User: The target is a YokE-like PH domain-containing protein from Mesoplasma, possibly just one domain of it, and the binder is a 77-residue minibinder.
Target sequence: MIFDLEKMLYLIVGSIDNEPWLLLLTDQRIIMIQKETEMGSFIQQYGLEEVNDLKLDSFGKIAALTFIFENKSLIKVDYLSLKQANEFGRLLVEAIENWTNKLDQFLV
Starting binder: NPSPAFGKTLTSAQFAFIIEMIERFIRSQEEKGEGSEASFYKFADEFQEVLAEAEDADDLIEKLGELYRKYIEEEEQ

Predicted structure:
Amino acid sequence: MIFDLEKMLYLIVGSIDNEPWLLLLTDQRIIMIQKETEMGSFIQQYGLEEVNDLKLDSFGKIAALTFIFENKSLIKVDYLSLKQANEFGRLLVEAIENWTNKLDQFLV
Amino acid sequence: NPSPAFGKTLTSAQFAFIIEMIERFIRSQEEKGEGSEASFYKFADEFQEVLAEAEDADDLIEKLGELYRKYIEEEEQ
């Protein structure tokens, strides 16, 4: 991303492949920050324009979010509270809409 | 309080500083050898409260710094 200004919107913790990760939503991207492991990567990030779909599954008050990106990769984040998963998803949809509107304005 | 959808506009330097604080928190938990999920969830909950309470970017950075020091300094004692 080349924009100088960015807003932090929401942060949650979930499990990806049985490891804890921090997921940070901004008005431009999703940043996934890995608990440090011998397997390596500290940060993964995806621009909001790369998000094709988001699926929420729940059982009681526990939920999972599955992100589907334009390159067809899937990331499932488990062990979320249902409340946090719903709020993250709501804010993500709103952020994608706002980001798309900003990009359209630049294409004039 | 999750209802206010807020966003404090951050410069690239401020954003990088916050990301570095989060990474250092994660590293400090690994060095303790615990890997406690409870402290990760508690940190995320408190971080979320700061995001909701902060008035502007400077206030956000200050409050997140205090939160970070709370976790790091308590470990040193």
């Amino acid at each position: 991303m080349i924009f100088d200004l960015e807003k932090m919107l929401y942060l949650i913790v979930g499990s990806i492949d049985n490891e804890p990760w921090l997921l940070l939503l901004t008005d431009q991207r999703i940043i996934m920050i890995q608990k440090e492991t011998e397997m390596g990567s500290f940060i993964q990030q995806y621009g909001l324009e790369e998000v094709n779909d988001l699926k929420l599954d729940s059982f009681g008050k526990i939920a999972a979010l599955t992100f589907i990106f334009e390159n067809k990769s899937l990331i499932k984040v488990d062990y979320l509270s249902l409340k946090q998963a719903n709020e993250f998803g709501r804010l993500l949809v709103e952020a994608i809409e706002n980001w798309t509107n900003k990009l359209d304005q630049f294409l004039v | 309080n999750p209802s206010p959808a807020f966003g404090k506009t951050l410069t690239s330097a401020q954003f990088a500083f916050i990301i570095e604080m989060i990474e250092r928190f994660i590293r400090s938990q690994e060095e303790k050898g615990e890997g406690s999920e409870a402290s990760f969830y508690k940190f995320a909950d408190e971080f979320q409260e700061v995001l909701a309470e902060a008035e502007d970017a400077d206030d956000l950075i200050e409050k997140l710094g205090e939160l970070y020091r709370k976790y790091i300094e308590e470990e040193e004692q």
Where do they meet?

Advisor: Two binder helices and a loop cover a largely nonpolar stretch of the target's strands, including L11, V13, L22, I31 and I33, edged by loops and helical Q84. Every structure and outcome here is computed rather than measured in an assay. Each variant is built on, and compared with, the incumbent, the best design so far.

User: Summarise the binding consequence of G35->K/D45->N/F47->Y.

Advisor: Predicted binding is reduced, and the starting design stays. All three lie in binder helix 2: G35 has no stable contact, D45 hydrogen-bonds to target Q84, and F47 rests on target L11. The variant cannot be placed reliably. A hydroxyl beside leucine may be unwelcome, but no mutation is isolated.

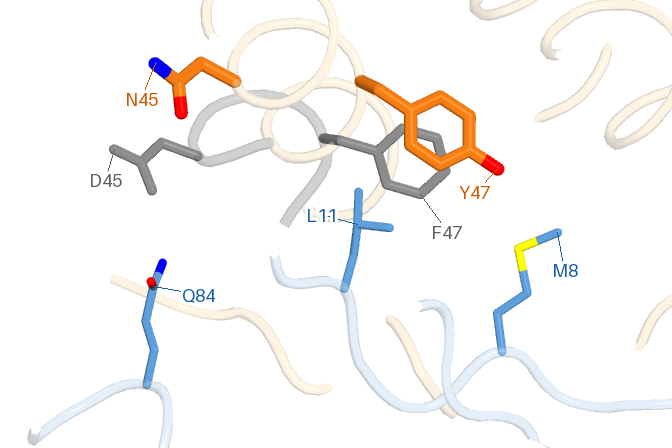
F47->Y and D45->N near target M8, L11 and Q84, with old side chains gray, new ones orange and target residues blue. Throughout, dashed lines are the polar contacts of just the one model drawn; the text goes by what most predictions agree on, which may be fewer bonds.

User: How does E37->Y affect recognition of the target?

Advisor: Predicted recognition improves, making this the incumbent. In binder helix 2, glutamate makes no lasting contact, whereas tyrosine lies against target S15 and P20 and hydrogen-bonds to S15. Aromatic rings sit well on proline, so this plausibly extends the interface. Binder I26, F43 and A44 also gain contacts.

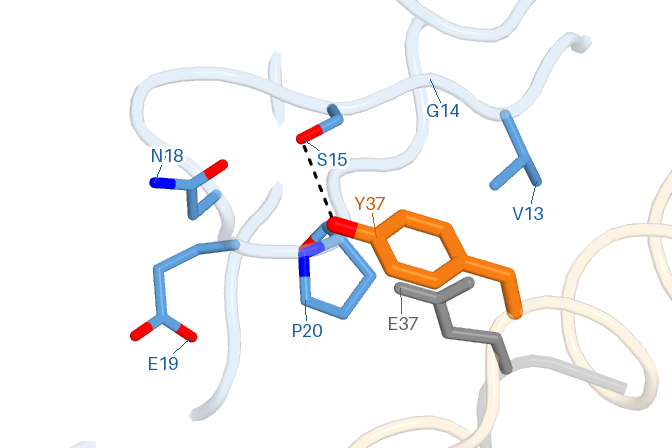
E37->Y near target S15 and P20.

User: Does L10->N/E30->D/F40->D gain or lose affinity?

Advisor: It loses much predicted affinity and is discarded. The binder's loop residue L10 touches target M8 and forms a backbone hydrogen bond with E6. E30, in helix 1, lies by target K35, while F40, in helix 2, covers target V13, P20 and L22. No dependable complex emerges, perhaps because polar groups replace two hydrophobic contacts.

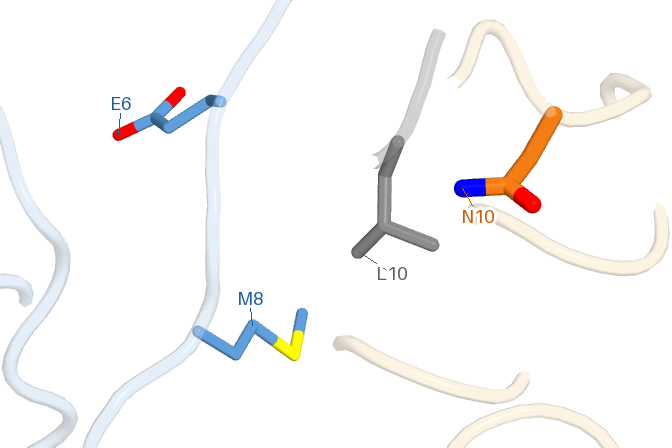
L10->N laid onto the earlier pose, near target E6 and M8.

User: Is binding enhanced by Y37->F/F47->R?

Advisor: No, predicted binding is greatly diminished, and the incumbent stands. Binder position 37 loses the hydroxyl available to target S15, and position 47 brings a charge to where phenylalanine meets target M8 and L11. Burying arginine seems the costlier change, but the placement is uncertain and the two are not separated.

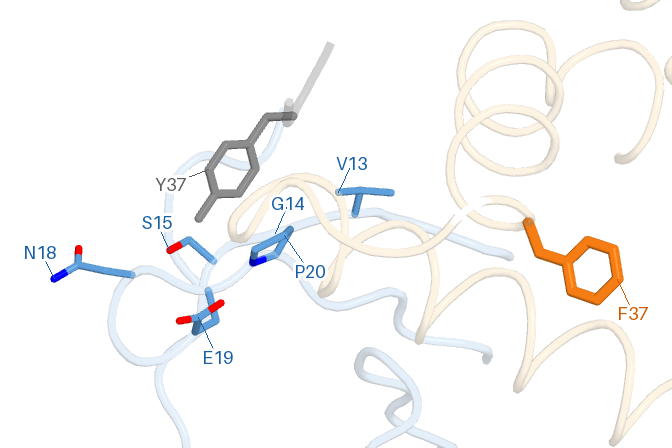
Y37->F laid onto the earlier pose, near target S15 and P20.

User: What does F15->H do to binding?

Advisor: Predicted binding is sharply reduced, so it is rejected. F15, in binder helix 1, nestles among target E6, M8, T26, R29 and I31. With histidine, no trustworthy arrangement is found. This mutation acts alone, suggesting that a polar ring suits the neighbourhood of methionine and isoleucine poorly.

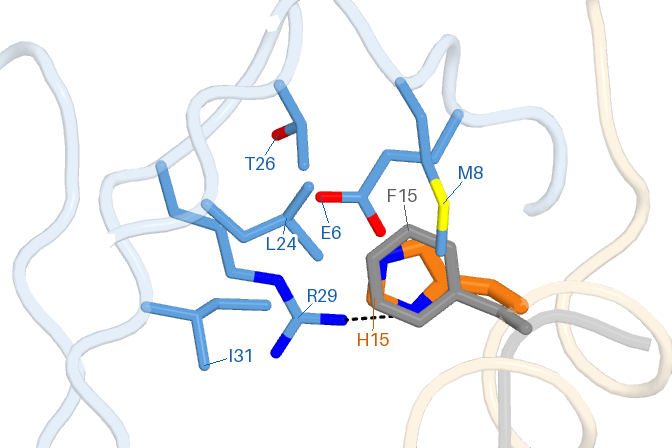
F15->H among target E6, M8, T26, R29 and I31.

User: How does recognition fare with F6->Y/F15->Y/Y37->S?

Advisor: Predicted recognition suffers badly, and nothing is kept. The binder's loop residue F6 only grazes target K7. Position 15 again receives a polar group near target M8 and I31, and serine at 37 gives up the ring against target P20. Either could matter, but without a reliable complex the cause stays open.

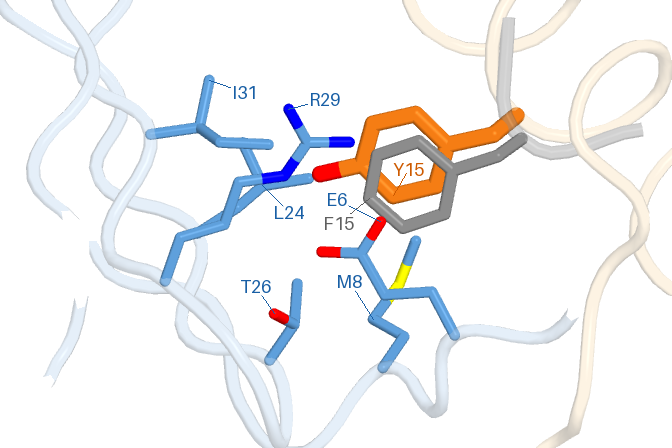
F15->Y among target E6, M8, T26, R29 and I31.

User: Is affinity gained or lost with F15->V/E23->H?

Advisor: It gains predicted affinity and becomes the incumbent. In binder helix 1, V15 retains target E6 and M8 but no longer reaches T26, R29 or I31. Position 23 trades target S41 and I43 for F42. Meanwhile, binder I19 picks up target I31 and I43, and binder I22 meets target L22. A smaller nonpolar residue may let the helix settle differently, though the histidine could equally be responsible.

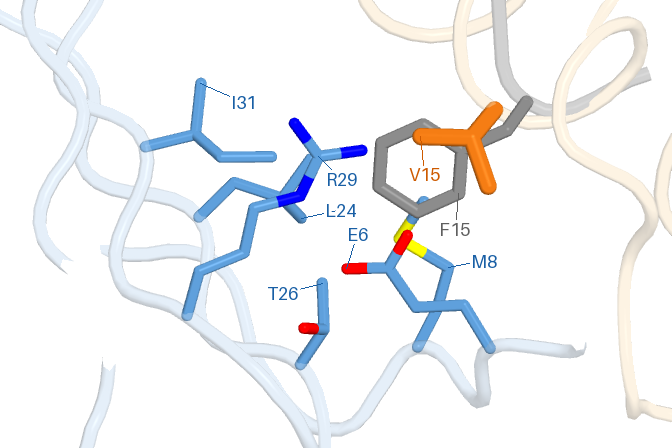
F15->V near target E6, M8 and I31.

User: Does T9->V/I19->V/I26->L enhance binding?

Advisor: No, predicted binding is diminished, so the incumbent remains. Binder position 9, in the loop, still touches target L5. In helix 1, V19 keeps target I31 and I43 and adds I33, while L26 meets target L22, I33, Q34 and K35 just as isoleucine does. These contacts do not explain the loss.

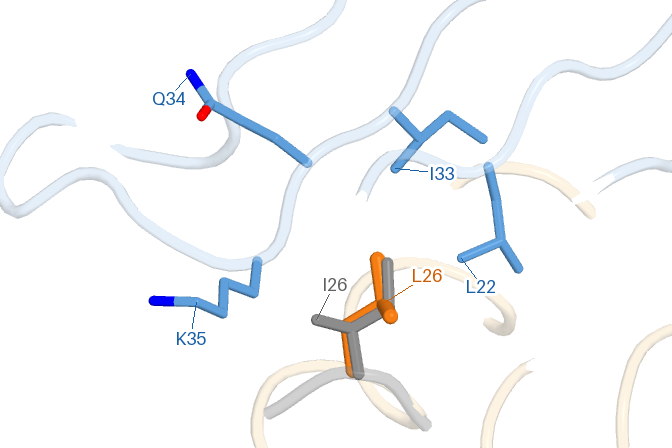
I26->L near target L22, I33, Q34 and K35.

User: Summarise the effect of K8->E/E30->A/Q48->N on binding.

Advisor: Predicted binding is enhanced, and all three carry forward. Binder loop position 8 still only skims the target, now offering an acid near its E6 and K7. A30 stays against target K35 but loses the salt bridge. In helix 2, N48 preserves glutamine's contacts with target Y10 and L11, including the hydrogen bond to L11's backbone. Binder I19 gains target I33, and binder L51 gains target L9. The fit may be snugger, but no single mutation can take the credit.

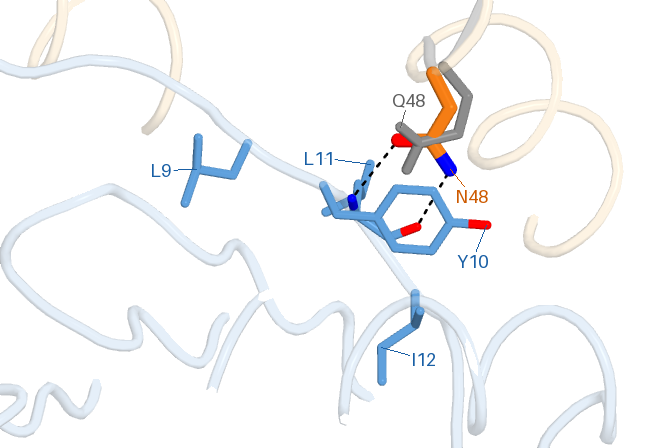
Q48->N near target Y10 and L11.

User: What happens to recognition with T9->I?

Advisor: Predicted recognition looks essentially the same, and T9 stays. Threonine and isoleucine both lean on target L5 from the binder's loop, so extra hydrophobicity apparently buys little at this edge.

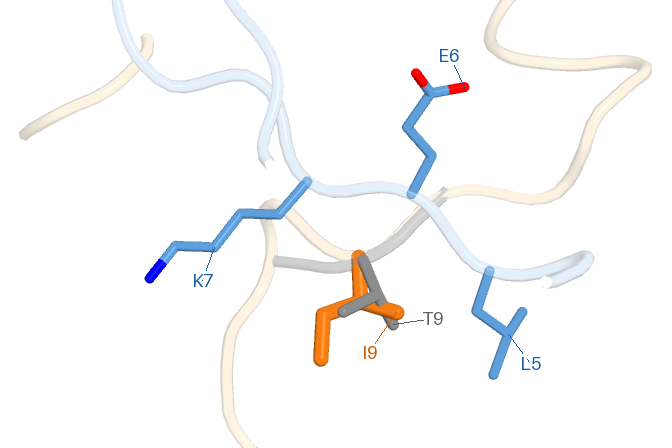
T9->I beside target L5.

User: Does affinity rise or fall with V15->P/F40->L/F47->Q?

Advisor: Predicted affinity falls steeply, and the variant is dropped. Binder P15 still touches target E6 and M8, although proline can strain a helix. L40 keeps target V13 and L22 but loses P20, and polar Q47 keeps L11 but loses L24. The binder shifts, and its I19 leaves target I43. Thinner coverage of the nonpolar strands is one plausible cause.

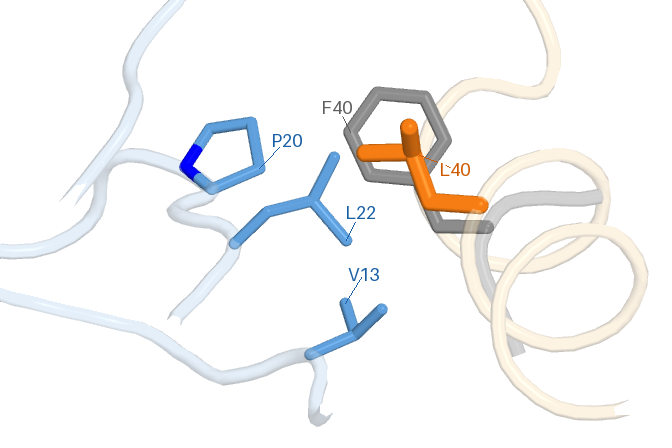
F40->L near target V13, P20 and L22.

User: Is binding enhanced by I19->A?

Advisor: No, predicted binding is essentially unaltered, and I19 is retained. Alanine only brushes target I31, I33 and I43, which isoleucine engages fully. Binder V15 loses target M8, but binder F47 and L60 gain it, and binder I22 reaches target L11. That redistribution may compensate.

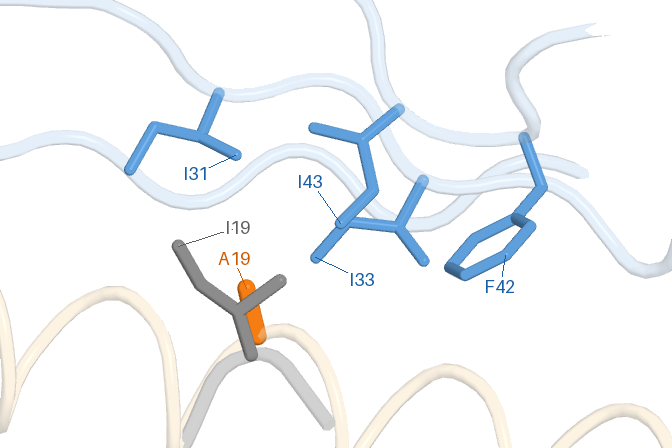
I19->A near target I31, I33 and I43.

User: What is the binding consequence of T11->K?

Advisor: Predicted binding is about unchanged, as is the incumbent. This binder loop position goes from skimming target L5 to skimming D4. Lysine complements aspartate's charge, but so glancing an encounter probably adds little.

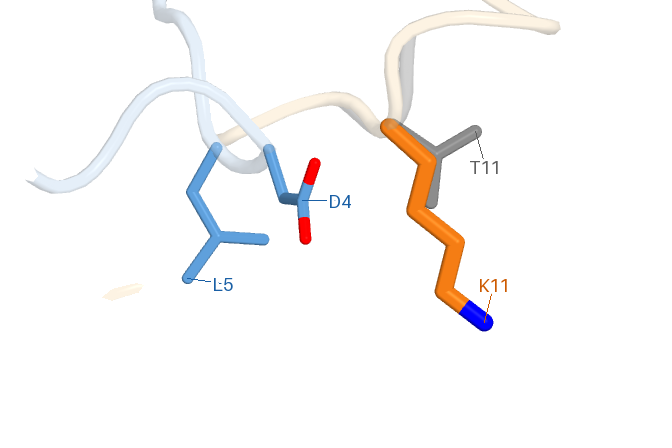
T11->K near target D4 and L5.

User: How does A30->D/A44->K affect recognition?

Advisor: Predicted recognition is much the same, so neither is adopted. Binder D30 restores a salt bridge to target K35. In helix 2, K44 extends beyond alanine's partner, target L11, to I12, V13 and Q84, hydrogen-bonding to Q84. Binder I19 loses target I33. The new polar bonds may merely repay the cost of displacing water, or the changes may cancel.

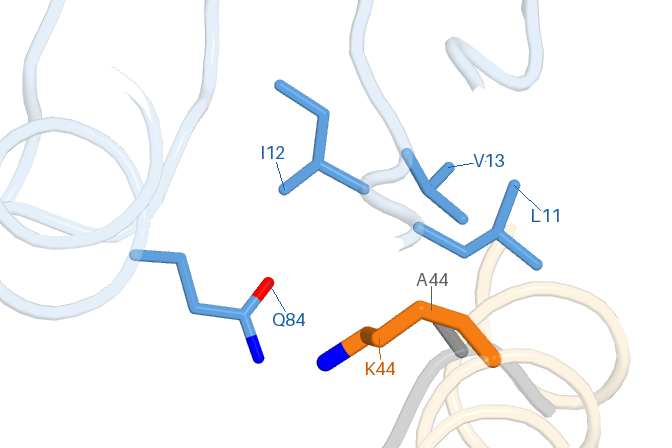
A44->K near target L11, I12, V13 and Q84.

User: Does Y37->P/Y41->R/L51->E gain or lose affinity?

Advisor: It loses predicted affinity and is set aside. All three are in binder helix 2. P37 abandons target S15, P20 and Y79, only grazing V13. R41 keeps target V13 and the hydrogen bond to Y79's backbone but loses tyrosine's close fit against Y79. E51 puts a charge against target M8 and L9, where leucine is a more natural partner. Each could contribute.

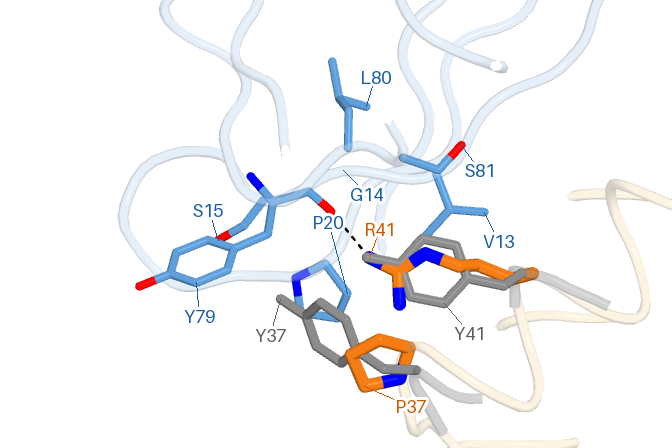
Y41->R and Y37->P near target V13, S15, P20 and Y79.

User: Does L10->D/E20->D/F43->H enhance binding?

Advisor: No, predicted binding is severely diminished, and the incumbent holds. Binder L10, which touches target M8, becomes an acid near target E6. Binder E20, in helix 1, only brushes target F42, while F43, in helix 2, covers target L11 and L22. The model cannot dock the variant convincingly, possibly because two more nonpolar contacts turn polar.

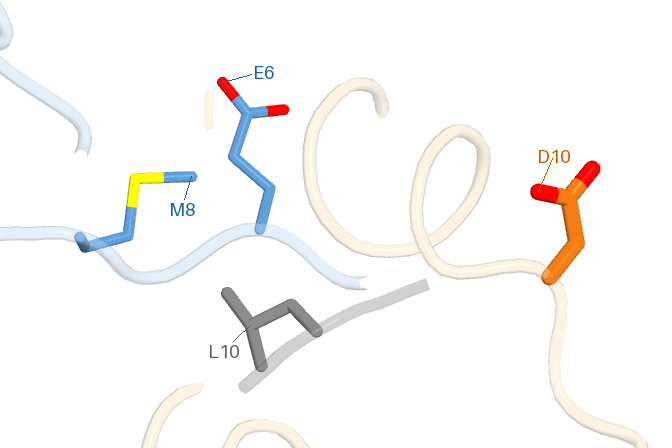
L10->D laid onto the earlier pose, near target E6 and M8.

User: Summarise what Y37->F does to binding on its own.

Advisor: Predicted binding is essentially unaltered, and tyrosine stays. Binder F37 loses the hydrogen bond to target S15 and the contact with Y79, but still covers S15 and P20 and adds V13. The ring therefore seems more important than the hydroxyl. This also points toward F47->R in the earlier pairing, although that background differs.

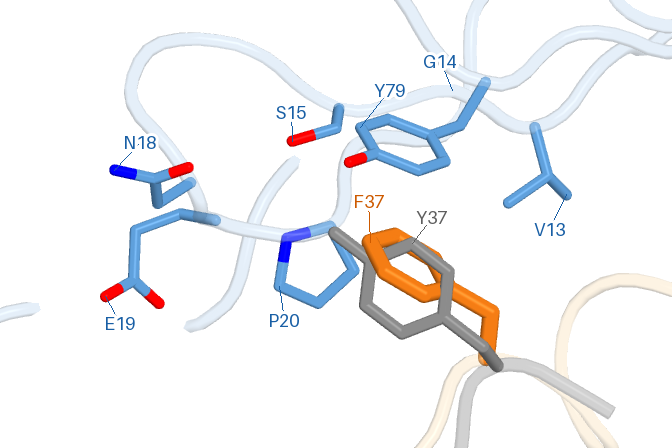
Y37->F near target V13, S15, P20 and Y79.

User: How is recognition affected by L10->R/F47->Y?

Advisor: Predicted recognition suffers greatly, so the variant is rejected. Binder R10 has no persistent contact, losing both target M8 and the backbone hydrogen bond with E6. Binder Y47 still meets target L11 and L24, and binder Y37 and L51 gain contacts. The released loop is the visible loss, but the added hydroxyl may also be costly.

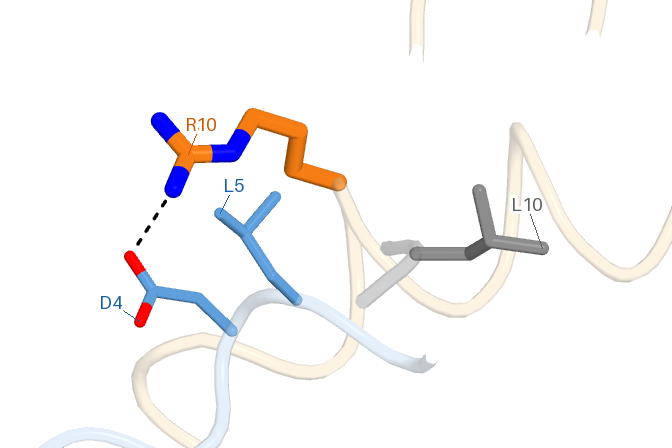
L10->R near target D4 and L5, with the old binder laid onto the new pose.

User: Which design is best overall?

Advisor: The one carrying K8->E/F15->V/E23->H/E30->A/E37->Y/Q48->N. Its predicted binding is far better than the starting design's, and its interface is modelled with confidence.
Final binder: NPSPAFGETLTSAQVAFIIEMIHRFIRSQAEKGEGSYASFYKFADEFNEVLAEAEDADDLIEKLGELYRKYIEEEEQ

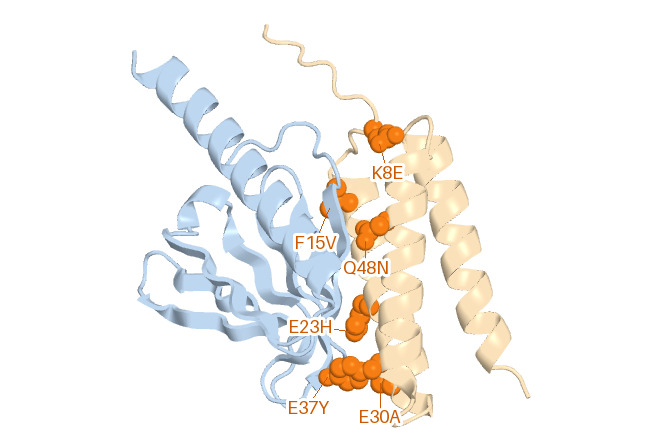
The whole final complex, with the target pale blue, the binder pale orange and side chains that differ from the start as orange spheres.

User: What does this target want from a binder?

Advisor: The predictions favor broad nonpolar coverage of its strands. Binder F40, F43 and F47 cover target L11, V13, P20, L22 and L24, while binder I22 and I26 meet target L22 and I33. Binder L10 and L51 flank target M8. Variants that put polar or charged residues at binder 10, 40, 43, 47 or 51 all fare worse, though always alongside other mutations.

The clearest single gain is an aromatic ring at binder 37, against target S15 and P20, where tyrosine and phenylalanine perform alike. Binder 15 appears to suit a nonpolar residue, with valine sufficient alongside H23, and histidine at 15 is one to avoid. So, tentatively, is proline in the contacting helices.

The best design also keeps hydrogen bonds from binder L10, Y41 and N48 to the target's backbone, one from binder D45 to target Q84, and a salt bridge from binder R27 to target E36. Binder positions 9, 11, 19, 30 and 44 tolerate some change, but added bulk or charge pairing at the rim brings no clear predicted benefit.